# Reading a minibinder interface on a universal stress protein

The binder covers a largely hydrophobic surface on a universal stress protein from Actinomycetes, made of an exposed strand edge and its neighboring helices and loops. All structures and binding effects here come from computation, not measurement.

Target sequence: MTVAVAYAGGPSSRAAVRLAVEEARRRRMTLVVIHTTPEQDYEAPRYAGPETLEELEAYLRGTGVNFVIRRPVAPDVAEGVLDEAQRVRACVLVVGLRRRSAVGKVLLGSIAQKIVLDAPIPVLAVPPALVEG

Starting minibinder, 66 residues: MSYLVKVTQYVYPPEKPGPDVPPFKKKEKTLKSAKKVKLKQIKKFIDYANKKGYDMILEFSIKEVN

Predicted starting complex, target first:
Amino acid sequence: MTVAVAYAGGPSSRAAVRLAVEEARRRRMTLVVIHTTPEQDYEAPRYAGPETLEELEAYLRGTGVNFVIRRPVAPDVAEGVLDEAQRVRACVLVVGLRRRSAVGKVLLGSIAQKIVLDAPIPVLAVPPALVEG
Amino acid sequence: MSYLVKVTQYVYPPEKPGPDVPPFKKKEKTLKSAKKVKLKQIKKFIDYANKKGYDMILEFSIKEVN
Repeated sequence: MTVAVAYAGGPSSRAAVRLAVEEARRRRMTLVVIHTTPEQDYEAPRYAGPETLEELEAYLRGTGVNFVIRRPVAPDVAEGVLDEAQRVRACVLVVGLRRRSAVGKVLLGSIAQKIVLDAPIPVLAVPPALVEG
Repeated sequence: MSYLVKVTQYVYPPEKPGPDVPPFKKKEKTLKSAKKVKLKQIKKFIDYANKKGYDMILEFSIKEVN
């Protein structure tokens, strides 16, 4: 069993990853970071480039948890996340909430909406405020 | 056939005394739906979190039951 987190980069993903690390530590499980992209679209504004993924790896190494980064390619990103979570036998899936503009309202983005509705396991939706230093 | 929707709300204290302060469980609610759960039912919990002004972690568990 693993703890999985859907990673898209940016502040919302950082909060989700931080909570997922704590869940994996608490449960004594491997953390699986799932970074799904549509067909070879690593350049999309919402997805991390190579340097950002290096920062993620450096962060995870500093946490002391066992982790794996999975990078499936799927036309439907939410479906790709759910399929990979099943493949790694995740018992919980962590997703980030987006913050809409400067007024601080949070919302489920379209990918996270599909994940919440379709996941056969609990989904933890995490607001970006957890990344405040 | 029906669906069991369990939503658990976790919050940080409003003052957020430090970056490592763990969230605490505020509320758990279970709903039973005769039909497949739709986005508007999930959105109610997001709207509630926004109205309260706290940053909430929401745990959704949706199961099909007989």

Initially, the binder's third strand pairs with the target's edge, binder L58 and F60 forming backbone hydrogen bonds with target A125 and V123, respectively. The binder's helix lays L39, I42, I46 and N50 across the adjoining surface. Each candidate mutates the best design so far and is compared with it.

## 1. G18I

Q: Which is predicted to bind more tightly, the G18I candidate or the starting design?

A: The G18I candidate, which is carried forward. Neither residue at this loop position makes steady contact with the target. Elsewhere, binder K35 gains contact with target L117 and a salt bridge to target D118, and binder K38 hydrogen-bonds to the backbone of target V116. Binder I46 and E59 lose contact with target L108 and P122, respectively. Replacing flexible glycine may act indirectly, changing how the binder settles.

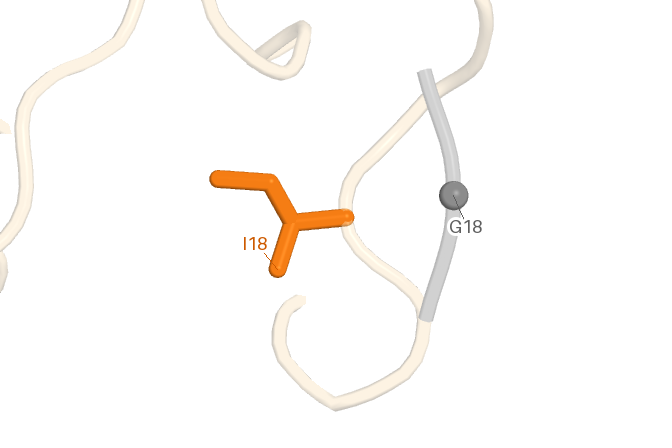
G18I, with the old binder overlaid on the new pose: old is gray, new is orange, and target residues, blue in close-ups, are too distant to appear. Each close-up shows one of several predicted models, with close polar atoms joined by dashes; the description keeps to bonds found in a majority of the models.

## 2. E15D, L31K, K38Q and F60I

Q: Are E15D, L31K, K38Q and F60I together predicted to raise affinity?

A: Yes, computed affinity improves, and all four are kept. Binder positions 15 (loop) and 31 (helix) have no steady target contact. Binder Q38 loses lysine's hydrogen bond to target V116, and binder K43 loses one to target Q113. In the strand, binder I60 keeps the contact with target V116 and the backbone bond to target V123, but no longer nestles against the latter. These losses do not explain the gain, and no single mutation can be credited.

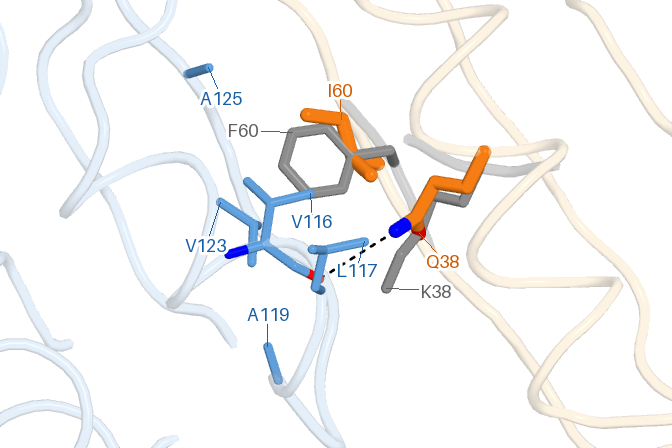
F60I and K38Q beside target V116, L117 and V123.

## 3. N50S and L58H

Q: If the binder carried N50S and L58H, would its modelled binding get stronger?

A: No, it is predicted to weaken, so both are dropped. At helix position 50, serine preserves the hydrogen bond to the backbone of target V106 but loses asparagine's packing against target K105 and V106. Binder H58 maintains the strand pairing. Binder D55 loses its salt bridge to target R99 and its contact with target P127, and new contacts from binder Q38 and K43 apparently fail to compensate.

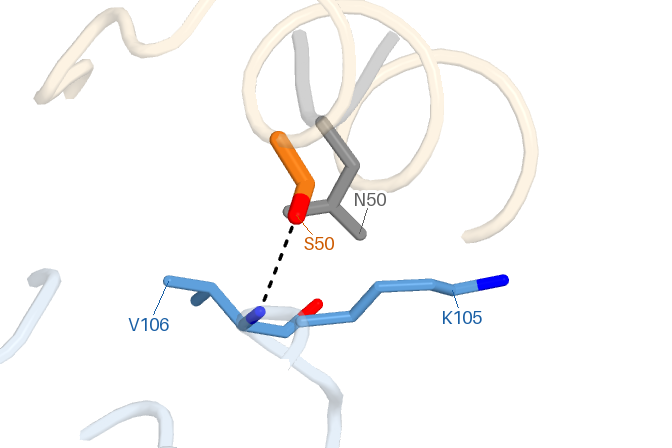
N50S beside target K105 and V106.

## 4. L58I and I60L

Q: Do L58I and I60L improve predicted recognition of the target?

A: No, modelled recognition worsens, and neither is kept. Both strand positions retain their backbone bonds. Binder L60 adds contact with target V123, while binder I42 and K43 reach target L108. The added contacts leave the decline unexplained.

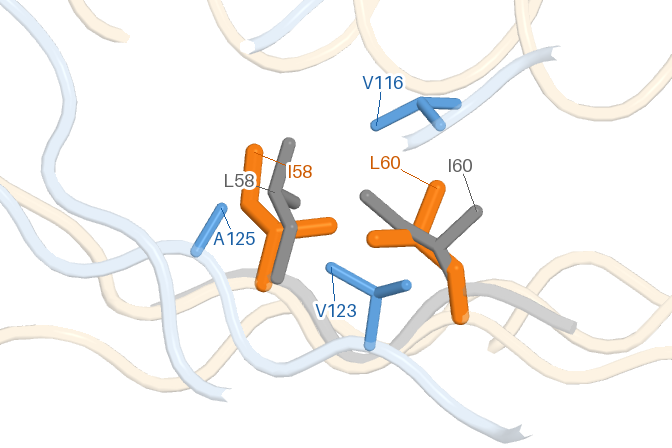
I60L and L58I with target V116, V123 and A125.

## 5. L58I and I60F

Q: Compare the candidate carrying L58I and I60F with the best design so far: which is expected to bind more tightly?

A: The best design so far, which stays. Strand pairing survives, phenylalanine again rests against target V123, and binder Q38 and L39 meet target V116. Nothing here obviously accounts for the setback, although sharing L58I with candidate 4 makes that mutation a suspect.

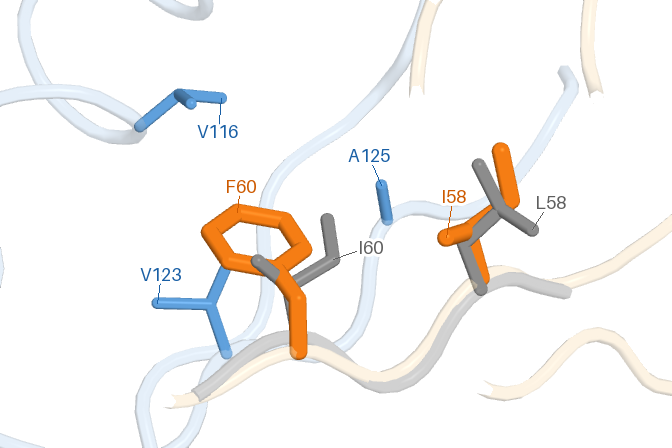
I60F and L58I with target V116, V123 and A125.

## 6. Y12F, I46V, D55S and S61K

Q: Is Y12F, I46V, D55S and S61K a gain-of-affinity combination in the model?

A: No, it reduces predicted affinity and is discarded. The shorter valine at helix position 46 reaches target V106 but loses target L108. Serine at loop position 55 cannot form the salt bridge to target R99 and only grazes target P127. Either loss could contribute. Binder position 12 still lacks steady contact, and position 61 still meets target P122.

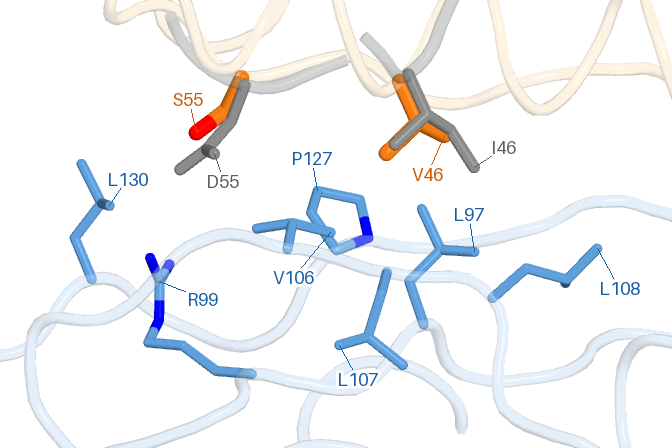
I46V and D55S with target R99, V106, L108 and P127.

## 7. P13V and K43R

Q: With P13V and K43R, would the binder be expected to bind more strongly?

A: No, predicted binding stays about the same, and neither is adopted. Loop position 13 makes no steady target contact either way. At helix position 43, lysine only brushes target Q113, whereas arginine hydrogen-bonds to it. Such a bond may do little more than replace bonds to water.

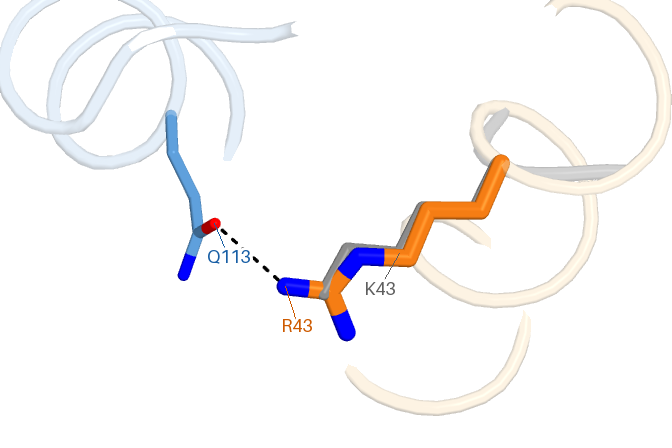
K43R beside target Q113.

## 8. L58I

Q: Does L58I alone confer better predicted recognition?

A: No, computed recognition worsens, so leucine stays. The backbone bond to target A125 persists, and binder Q38, K43 and I60 even gain contacts, so the interface offers no clear cause. Isoleucine branches closer to the backbone and may fit this spot less comfortably. L58I could therefore account for candidates 4 and 5 as well.

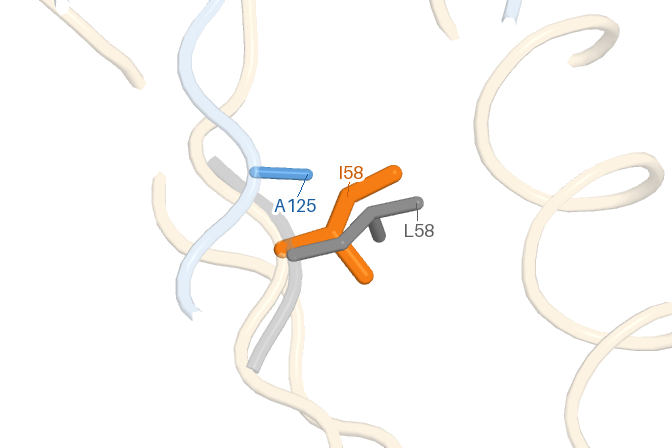
L58I beside target A125.

## 9. I18G, Q38S, M56F and I60F

Q: Which has tighter predicted binding, the candidate with I18G, Q38S, M56F and I60F, or the best design so far?

A: The best design so far, by a wide margin, and it is retained. In its loop, binder F56 engages target L97 and V106 more fully than methionine does. Position 38 stays marginal, and position 60 keeps its contacts. However, binder D55 leaves target P127, and binder K35 loses target L117 and D118. The K35 contacts arrive with G18I and vanish on its reversal, suggesting a link, though four simultaneous mutations prevent firm blame.

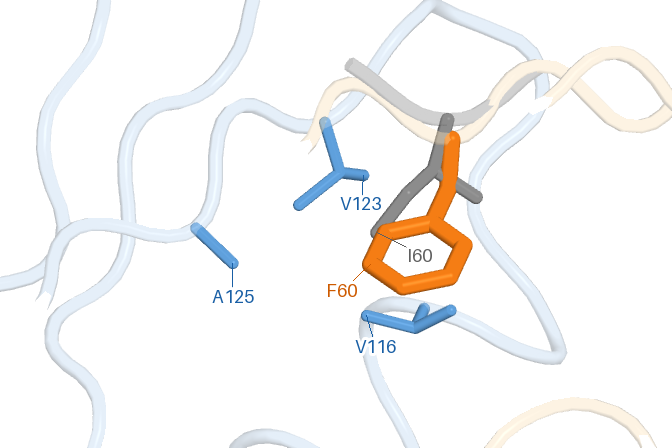
I60F with target V116, V123 and A125.

## 10. Y10Q and Q38L

Q: Do Y10Q and Q38L bring a computed gain in affinity?

A: Yes, predicted affinity improves, and both are carried forward. In the first strand, binder Q10 lightly touches target L124, where tyrosine has no steady contact. Binder L38, like glutamine, only skims target V116 and L117. The benefit may be indirect: binder Y12 now lies against target V126 and P127, and binder I57 against target L124, covering more hydrophobic surface.

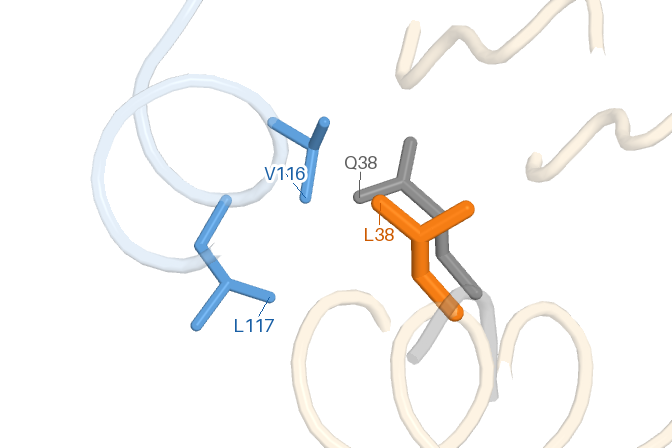
Q38L beside target V116 and L117.

## 11. I42V, M56I, E59A and I60E

Q: If the binder carried I42V, M56I, E59A and I60E, would predicted binding strengthen?

A: No, it would weaken sharply in the model, and the set is rejected. Shortening binder residues 42 and 59 removes their packing against target V116 and L124, respectively, while position 56 remains peripheral. Binder E60 keeps the backbone bond but puts a charge against hydrophobic target V116 and V123, probably a costly place to shed water. The individual effects cannot be separated.

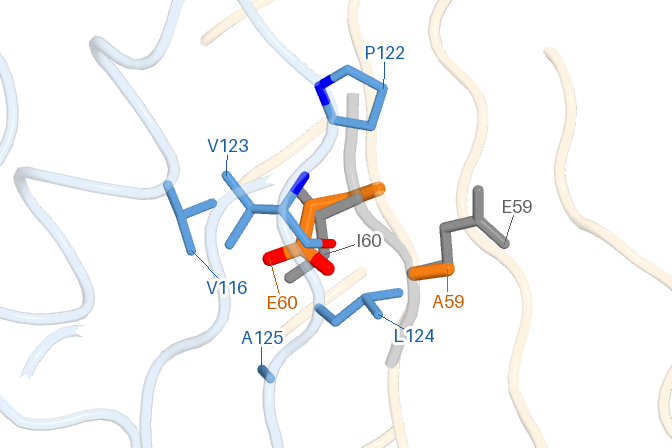
I60E and E59A with target V116, V123 and L124.

## 12. I46K

Q: Does I46K improve modelled recognition of the target?

A: No, predicted recognition worsens, and isoleucine stays. Isoleucine at this helix position sits against target L97 and V106, whereas lysine scarcely reaches target V106 and L108. Binder I42 also loses target V116, and binder N50 loses its hydrogen bond. A charge seems poorly suited to this nonpolar patch and may shift the helix.

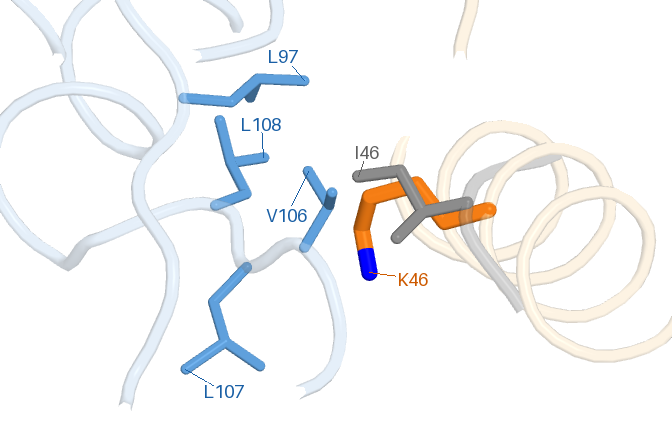
I46K among target L97, V106, L107 and L108.

## 13. N50S and M56E

Q: Between the candidate with N50S and M56E and the best design so far, which is predicted to bind more tightly?

A: The best design so far, so neither mutation is kept. Binder S50 loses all of asparagine's steady contacts with target K105 and V106. Binder E56, like methionine, hardly meets the target. Binder Y12 disengages, and the salt bridge from binder D55 breaks. This echoes candidate 3, although neither candidate isolates N50S.

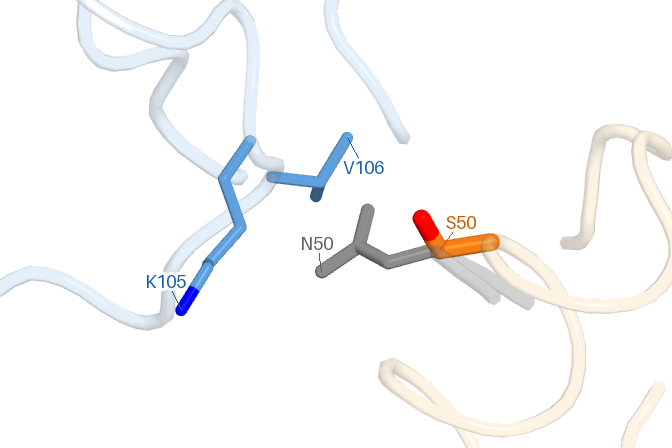
N50S with target K105 and V106.

## 14. I46F and I57Y

Q: Are I46F and I57Y a gain-of-affinity pair in the prediction?

A: No, computed affinity is essentially unchanged, and both isoleucines stay. Binder F46 keeps target L97 and V106 and adds target A125 and P127. Binder Y57 meets the same target residues as isoleucine: L19, L124 and V126. Meanwhile, binder Y12, I42 and N50 each lose some packing, so the larger rings may trade one contact for another.

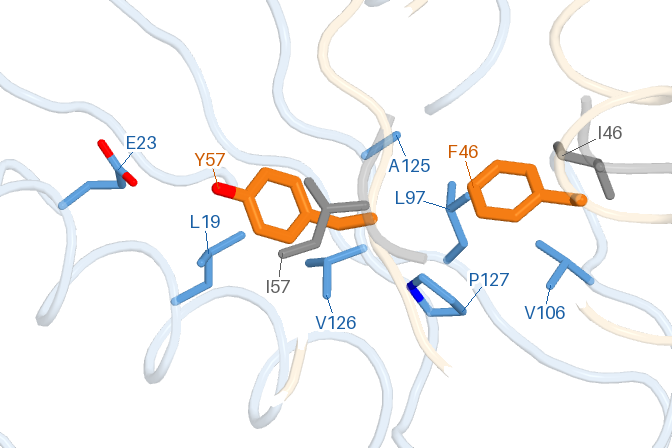
I57Y and I46F with target L19, L97, V106, V126 and P127.

## 15. L58A and I62L

Q: Would L58A and I62L make modelled binding stronger?

A: No, it is predicted to become far weaker, and both are dropped. Binder A58 retains the backbone bond to target A125, and position 62, farther along the strand, remains marginal. Binder Y12 shifts from target V126 and P127 to target L19, and binder D55 loses its salt bridge. Leucine's bulk at 58 may support the surrounding interface, although I62L could contribute too.

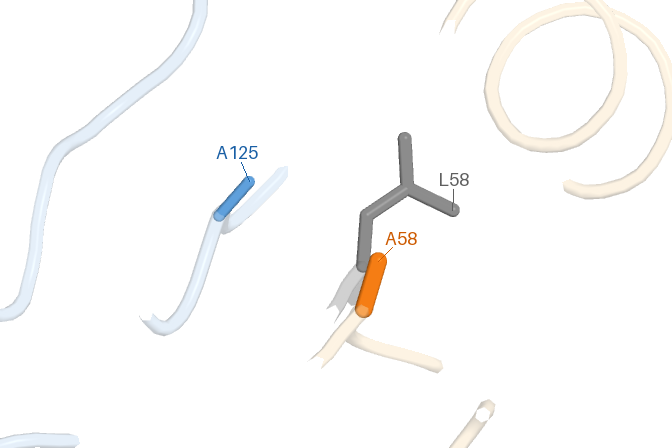
L58A beside target A125.

## 16. Q10N

Q: Does Q10N confer improved recognition in the model?

A: No, predicted recognition is about the same, and glutamine stays. The shorter asparagine gives up a faint contact with target L124, which binder I57 also releases. Those contacts appear dispensable.

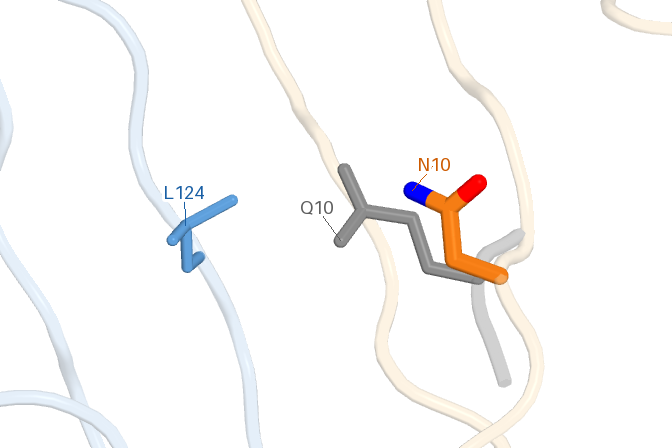
Q10N near target L124.

## 17. L39K

Q: Compare the L39K candidate with the best design so far: which has tighter computed binding?

A: Neither; they look equivalent, and leucine stays. Lysine at this helix position keeps contact with target Q113 and adds target L117, while binder I46 slips from target L97 and V106. Lysine's hydrocarbon stem may stand in for leucine here, leaving its charge in water.

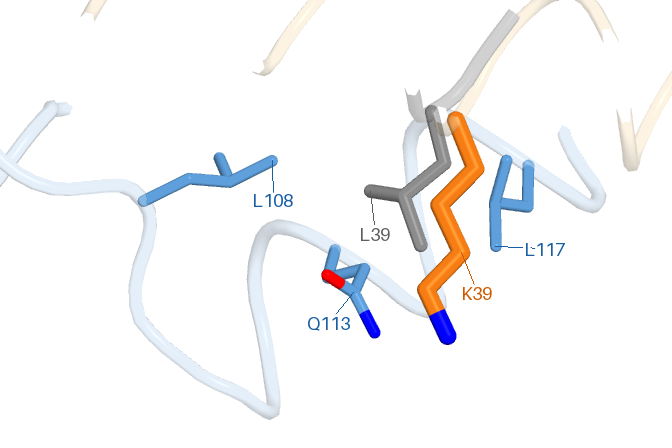
L39K with target L108, Q113 and L117.

## What this target wants

Candidate 10 is the best overall, with a confidently modelled interface and far better predicted binding than the start. Its net mutations are Y10Q, E15D, G18I, L31K, K38L and F60I.

Final sequence: MSYLVKVTQQVYPPDKPIPDVPPFKKKEKTKKSAKKVLLKQIKKFIDYANKKGYDMILEISIKEVN

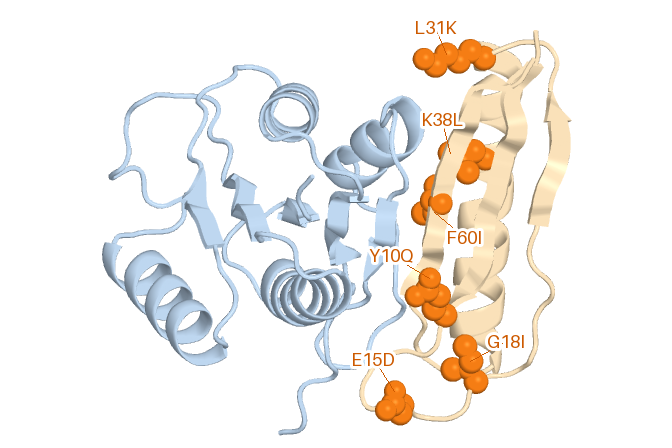
The final complex, with the target pale blue, the binder pale orange and side chains that differ from the start as orange spheres.

The predictions favor a binder strand paired with target V123 and A125, carrying leucine at 58 and hydrophobic side chains at 57 and 60. On the binder's helix, they favor nonpolar residues at 42 and 46, asparagine at 50 for the backbone of target V106, and lysine at 35 opposite target D118. In the loops, binder D55 pairs with target R99, binder Y12 covers target V126 and P127, and binder I18 seems to help from a distance.

The clearest mutations to avoid are L58I and I46K, each unfavorable alone in the predictions. A charge at 60 and smaller residues at 42, 50, 55 or 58 are suspect, but appear only in combinations. Extra contacts do not by themselves promise tighter predicted binding.